Researcher: The target is a diguanylate cyclase domain-containing protein from Shewanella, possibly just one domain of it, and the binder is a 78-residue minibinder.

Target: MIFSFRNSGFRDPETGVYNQTYFLEVFNREWHRHLREKEQLTLVFLRPHLHETYHHPGLLESLTNNIEKCLLRATDMIARLDDDLFAIGLFNISDHGIEIVVERIEQCMDTFVQEYERDHSFSLGYKIAAVGCRPTREKSLETLFEKVDQLSDELEHNANQHLLSSM

Starting design: PSFSPRSSSRMYLRILLRINVFLYDVEQGEVGEDSQEAMEEILDEAEEVFDEIEDDLSDRNVEELRRVIERLREELEQ

Predicted complex (target, then binder):
């Protein structure tokens, strides 16, 4: 079947954001560019808390459309890494810039969640983990992903809405 | 073995990333004569990971990992 082959080569068919493989490929190319140019990039994990009994058609598409609207830079990218995990790549960004973007994502999510809760009987939670990195030959992309995953995991066991770190 | 979906999702993401990084290095000519041995090792690991977590993955992720393994196998044959 070819109908979705071109469209699904780079994008998740449910949400329209980038798929895993394309995200990893682009992020790895950006890692090498940032290493060469001595700039900082950031990996963000956004994990919505999806209730299994709640299969609202289009929820994830609406959620990701909302987030895409608050990613204002042309280089910002968002992808779906798993059923309940989204990754955002932020490139050539300062520590202060990371704080601004994460706060903007939180505001967008809070607005979306509030509107959702008004119209439905279930609340929708979320967590955001972000790690900024200025690549060097001594740092690995694998370690960055592991660190963001560790922060994301830690958030599931505390009350914090987000965690920001650097490596 | 763990029945946690997040453990399997973590293993899945880790192996996809390793394969992607390796294939990029091959494309850039940064893998020398040891590339075939390294590729065989990554392929072996990917197949072991796939066998371990396949039942925990969504149909979409199963198909994606299978496709990536196939791509790696094709590179090994060249």
């Amino acid at each position: 079947m070819i109908f979705s082959f071109r469209n699904s080569g780079f994008r998740d068919p449910e949400t329209g954001v980038y798929n895993q493989t394309y995200f990893l490929e682009v992020f790895n190319r950006e890692w090498h560019r940032h290493l060469r140019e001595k700039e900082q990039l950031t990996l963000v994990f956004l994990r919505p808390h999806l209730h299994e009994t709640y299969h609202h058609p289009g929820l994830l598409e609406s959620l990701t459309n909302n987030i895409e609207k608050c990613l204002l830079r042309a280089t910002d990218m968002i992808a779906r890494l798993d059923d309940d995990l989204f990754a955002i790549g932020l490139f050539n960004i300062s520590d202060h810039g990371i704080e601004i973007v994460v706060e903007r994502i939180e505001q967008c999510m809070d607005t979306f969640v509030q509107e959702y809760e008004r119209d439905h009987s279930f609340s929708l939670g979320y967590k955001i983990a972000a790690v900024g990195c200025r690549p060097t030959r001594e740092k690995s992309l694998e370690t960055l992903f592991e660190k963001v995953d560790q922060l994301s995991d830690e958030l599931e066991h505390n009350a914090n809405q987000h965690l920001l770190s650097s490596m | 073995p763990s029945f946690s979906p997040r453990s399997s999702s973590r293993m899945y993401l880790r192996i996809l990333l390793r394969i992607n990084v390796f294939l990029y290095d091959v494309e850039q000519g940064e893998v020398g004569e040891d590339s075939q041995e390294a590729m065989e090792e990554i392929l072996d690991e990917a197949e072991e990971v796939f066998d371990e977590i396949e039942d925990d993955l969504s149909d979409r992720n199963v198909e994606e990992l299978r496709r990536v393994i196939e791509r790696l196998r094709e590179e090994l044959e060249q």

How does it sit?

Modeller: Helix 1 makes most of the contact. Its Leu13, Leu16 and Leu17 cover a hydrophobic target patch around Leu24, Leu81, Leu141 and Phe145, while its Arg10 pairs with the target's Asp149 and Asp153. Helix 3 adds polar contacts. Every structure and binding effect here is computed from modelled interfaces, not measured.

Researcher: What does the mutation Y12A do?

Modeller: Tyr12 hydrogen-bonds to and rests against the target's Gln20. Without it, predicted binding is stronger, so this mutant becomes the current lead. Ala12 makes no steady contact, but the binder's Leu13 gains target Phe145 and its Ser58 bonds to target Asp82. Removing the ring may let the binder settle more snugly.

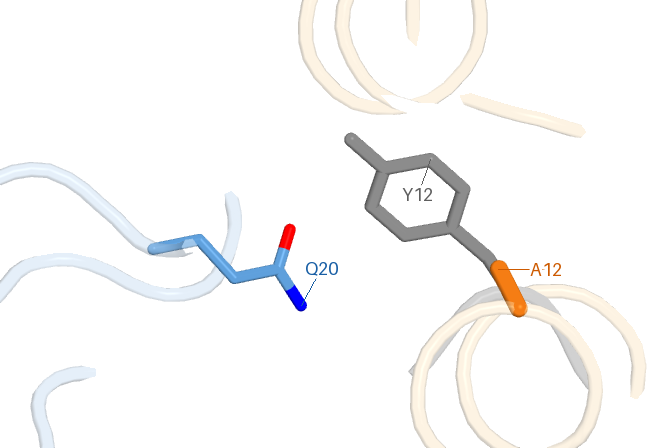
Y12A beside target Gln20, with the old side chain gray, the new one orange and target residues blue. Dashes in these pictures mark polar contacts in a single prediction; the text counts only contacts that most of the models share.

Researcher: And R10E, D25T, N61S and R67H together?

Modeller: Arg10 forms a salt bridge with target Asp149, Asn61 bonds to target Asp82, and Asp25 and Arg67 only graze the target. The mutant is predicted to bind far worse, and is dropped. No reliable pose emerges. Glutamate facing the target's aspartates is a plausible cause, though no mutation is isolated.

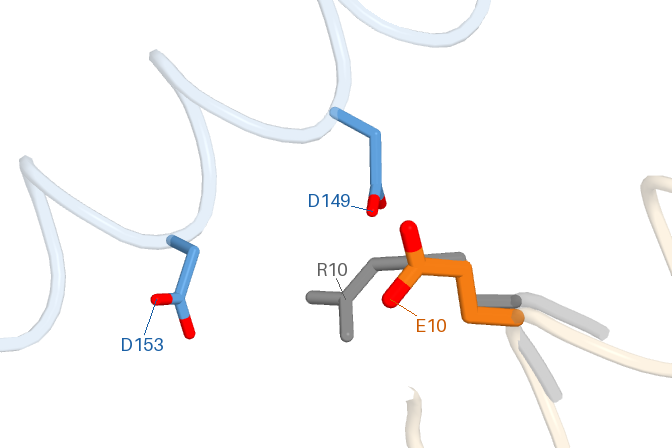
R10E with target Asp149 and Asp153.

Researcher: What about N20V?

Modeller: Asn20 lies against the target's Leu24 and Glu25. Valine comes out ahead in the prediction and joins the current lead. It keeps those partners, while the binder's Glu64 and Val68 gain packing on target Asn19 and Thr21. A nonpolar side chain probably suits the leucine better than an amide does.

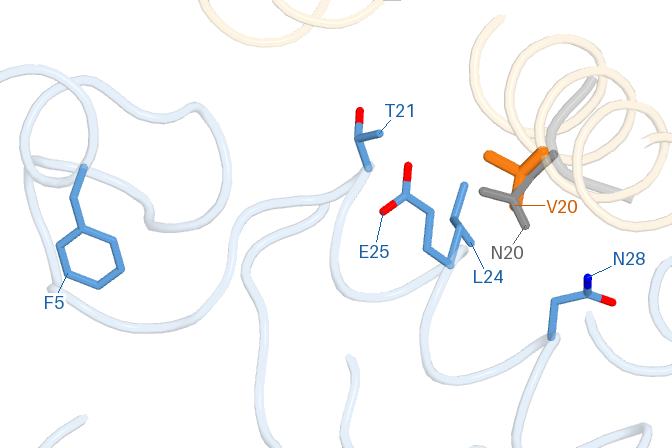
N20V among target Phe5, Thr21, Leu24, Glu25 and Asn28.

Researcher: Does D25E matter?

Modeller: Asp25 only brushes target His32. Predicted binding is essentially unchanged, so the current lead stands. Glu25 finds no steady partner, suggesting a peripheral position.

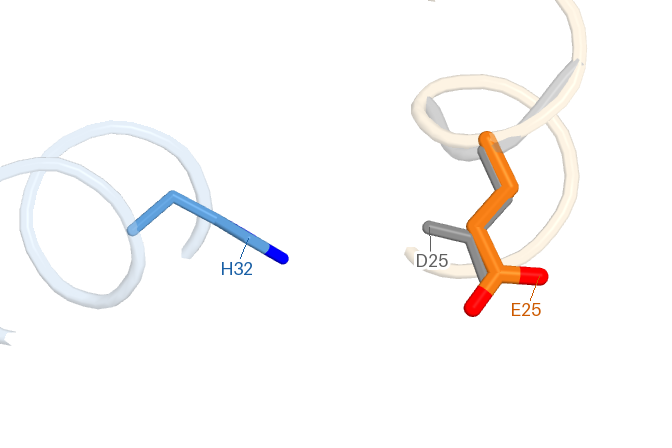
D25E near target His32.

Researcher: How about L13F, E27L, E64R and R71Y?

Modeller: Leu13 contacts target Leu24 and Phe145, and Glu27 has no steady partner. Glu64 hydrogen-bonds to target Asn19 and Thr21, and Arg71 pairs with target Glu25. The set is predicted to destabilize the complex greatly, and is discarded. Phe13 keeps the leucine's partners, but Arg64 holds only target Gln20, and Tyr71 loses the salt bridge. The weakened helix 3 contacts may be responsible.

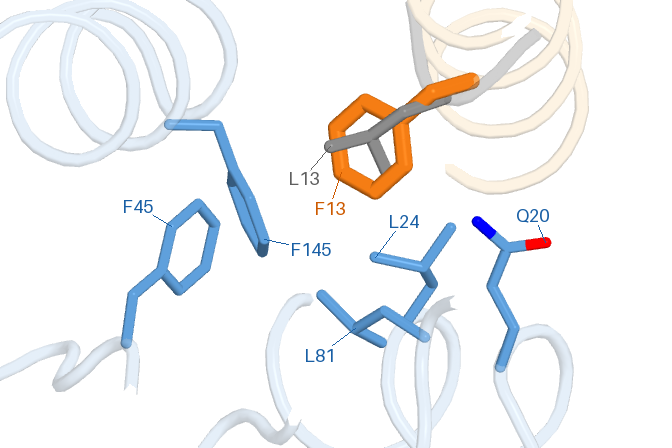
L13F among target Gln20, Leu24, Phe45, Leu81 and Phe145.

Researcher: What happens with R10K?

Modeller: Arg10 leans on and pairs with target Asp149. The predicted effect is neutral, and arginine stays. Lys10 bridges to both Asp149 and Asp153 on the target, so positive charge seems to matter more than which residue supplies it.

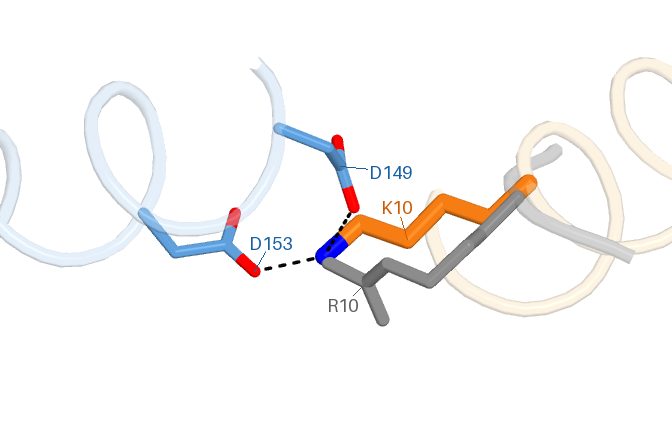
R10K with target Asp149 and Asp153.

Researcher: And Y24L?

Modeller: Tyr24 lies across the target's Asn28, Arg29 and His32. With leucine, predicted binding is much weaker, so tyrosine stays. Leu24 of the binder touches target Glu25 and Asn28 but misses Arg29 and His32, and the binder's Leu13 slips off target Leu24. The ring's reach and flat face probably anchor this end.

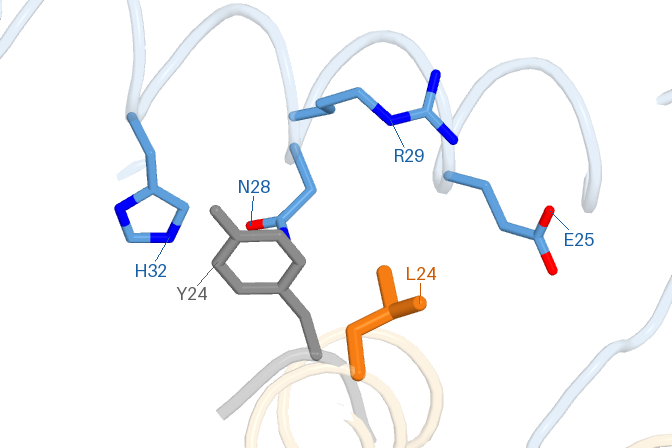
Y24L with target Glu25, Asn28, Arg29 and His32.

Researcher: What does S9A do?

Modeller: Ser9 hydrogen-bonds to target Asp82. The mutant comes out level in the prediction and is not adopted. Ala9 hardly touches that aspartate, so the bond apparently adds little.

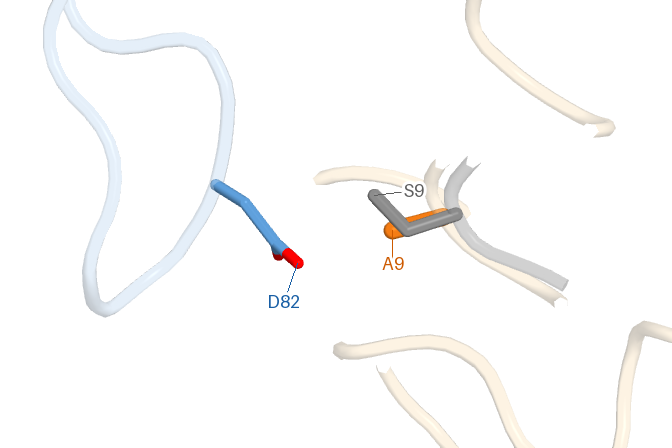
S9A beside target Asp82.

Researcher: What about reversing a charge with R67D?

Modeller: Arg67 skims target Gly9 and Asn19. The mutant is predicted to bind about as well, leaving the current lead in place. Asp67 just skims target Asn7 and Ser8 instead, probably too loosely for charge to count.

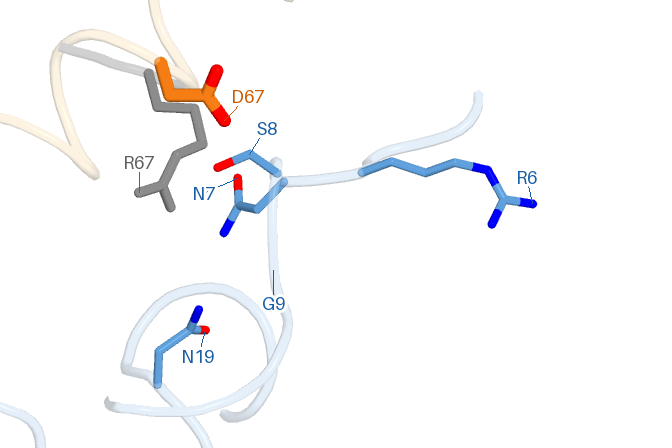
R67D near target Arg6, Asn7, Ser8, Gly9 and Asn19.

Researcher: And L13F with D25Q, E27K and E64A?

Modeller: Leu13 sits on target Leu24 and Phe145, Asp25 and Glu27 contribute little contact, and Glu64 bonds to target Asn19 and Thr21. The predicted effect is negative, and none is kept. Phe13 adds target Leu81, but Ala64 loses the hydrogen bonds. Both mutants with Phe13 also replace Glu64, so either change could be costly.

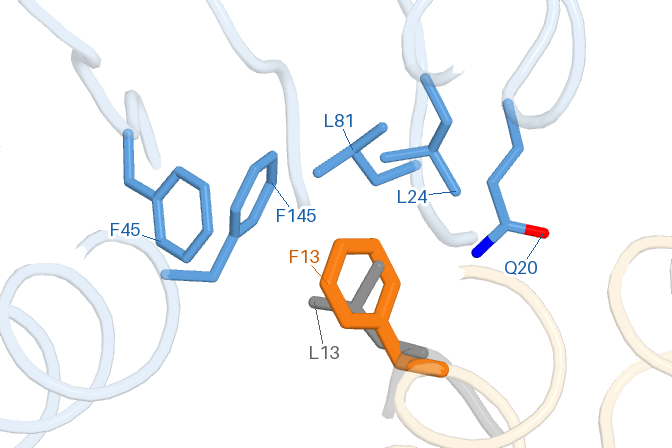
L13F with target Gln20, Leu24, Phe45, Leu81 and Phe145.

Researcher: How does R67K fare?

Modeller: Arg67 has only its glancing contact with target Gly9 and Asn19. Predicted binding holds about steady, and arginine remains. Lys67 has no lasting contact, again suggesting a tolerant position.

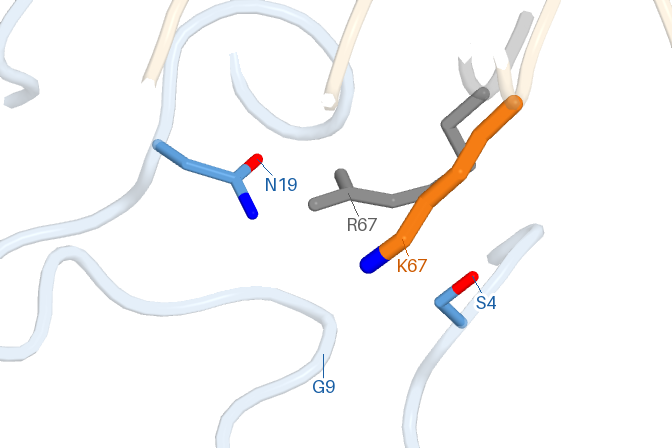
R67K near target Ser4, Gly9 and Asn19.

Researcher: What about L13R, R14M, V21I and E63K?

Modeller: Leu13 rests on target Leu24 and Phe145. Arg14 grazes target Glu146, Val21 grazes target Asn28, Leu141 and Glu142, and Glu63 has no steady partner. Together the mutations are predicted to stabilize the complex, and all enter the current lead.

Arg13 lies along target Gln20, Phe45, Leu81 and Phe145 and forms a salt bridge with Asp149 there. Its long stem plausibly serves the hydrophobic patch while its tip reaches the acid. Met14 packs against target Glu142 and Glu146, Ile21 against target Leu141 and Glu142, and Lys63 stays free. No single mutation can take the credit.

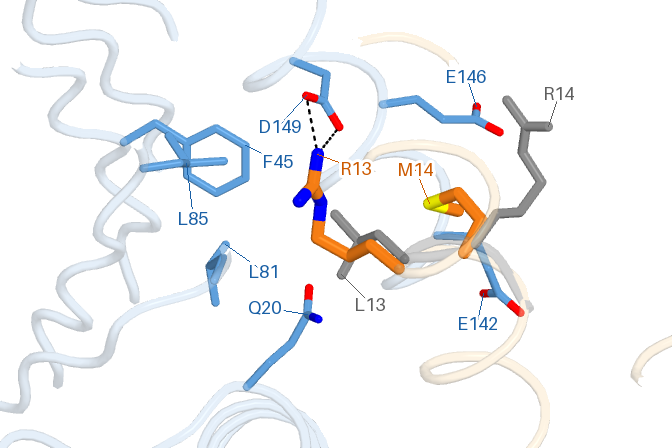
L13R and R14M with target Gln20, Phe45, Leu81, Leu85, Glu142, Glu146 and Asp149.

Researcher: And S9A in this background?

Modeller: Ser9 still bonds to target Asp82. The prediction shows no real change, so serine stays. Ala9 gives up the bond, which again looks dispensable.

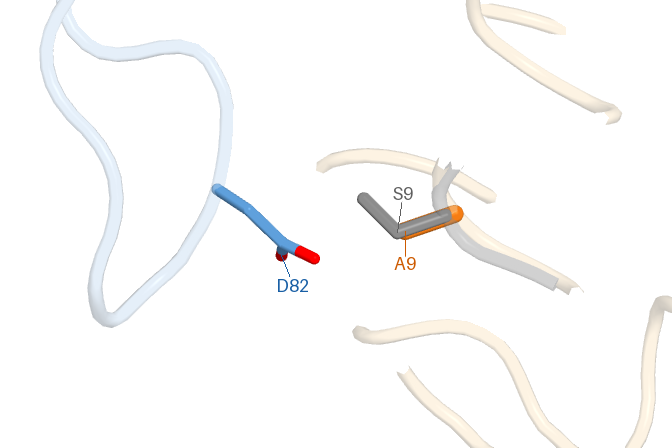
S9A next to target Asp82.

Researcher: What do I19P, L23N, Y24L and R71D do?

Modeller: Ile19 has no steady contact, Leu23 and Arg71 touch target Phe3, and Tyr24 covers target Arg29 and His32. This mutant falls far behind in the prediction and is set aside. Asn23 leaves Phe3, Asp71 moves to target Phe5, and leucine at 24 again misses the tyrosine's partners. Y24L alone was very costly in the earlier background, and proline may also distort helix 1.

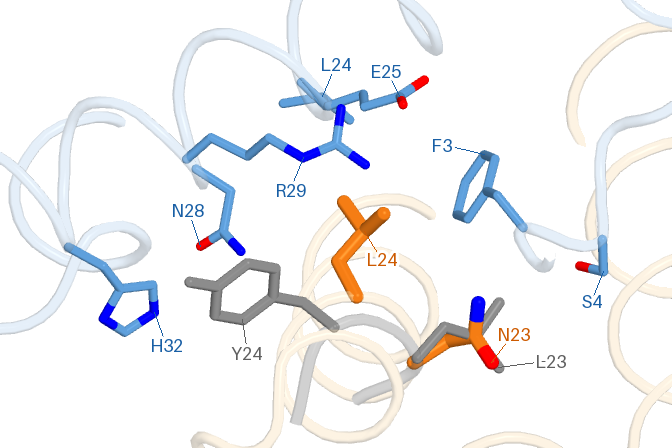
Y24L and L23N with target Phe3, Ser4, Leu24, Glu25, Asn28, Arg29 and His32.

Researcher: And R10W, R13E, E27Q and E64L?

Modeller: Arg10 and Arg13 both pair with target Asp149, Arg10 also with target Asp153. Glu27 brushes target Met1 and Arg29, and Glu64 bonds to the backbone of target Gln20. Predicted binding is far weaker, and the current lead stands. There is no trustworthy pose to inspect. Removing both positive charges and adding an acid probably clashes with this acidic surface, although the mutations cannot be separated.

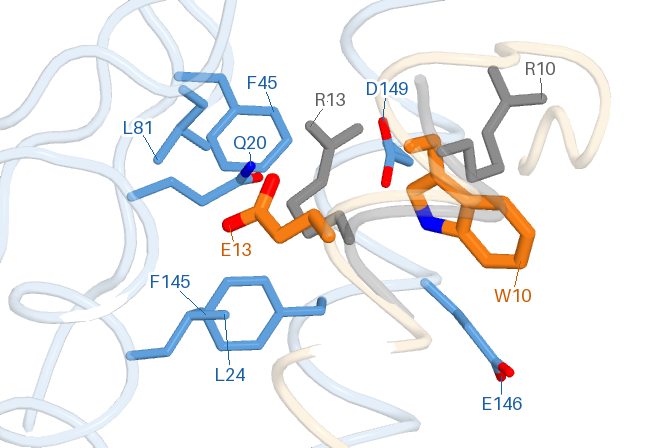
R13E and R10W, laid onto the earlier design's pose, with target Gln20, Leu24, Phe45, Leu81, Phe145, Glu146 and Asp149.

Researcher: Which design is best overall?

Modeller: The one carrying Y12A, N20V, L13R, R14M, V21I and E63K. It is predicted to bind far better than the start, with a confidently modelled interface.

Final design: PSFSPRSSSRMARMILLRIVIFLYDVEQGEVGEDSQEAMEEILDEAEEVFDEIEDDLSDRNVKELRRVIERLREELEQ

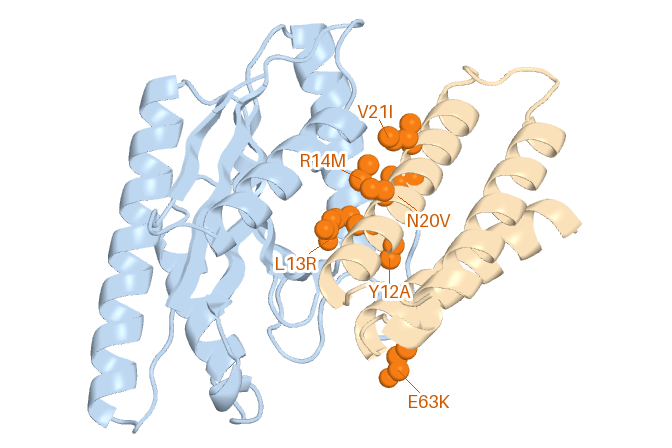
The final complex, with the target pale blue, the binder pale orange and side chains that differ from the start as orange spheres.

Researcher: So what does this target want from a binder?

Modeller: The predictions favor a helix that combines nonpolar packing with positive charge. Binder position 10 suits arginine or lysine facing target Asp149 and Asp153. Leu17 and Val20 cover the hydrophobic surface around target Leu24, Tyr24 reaches target Arg29 and His32, and alanine beats tyrosine at 12. Arg13, Met14 and Ile21 are favored as a group, alongside Lys63. On helix 3, Asn61 and Glu64 supply hydrogen bonds that look worth keeping, though neither is changed alone.

Binder positions 9, 25 and 67 tolerate the single changes tried. Avoid leucine at 24 and, on the evidence of combined mutants only, acids at 10 or 13, loss of Glu64 and proline within helix 1.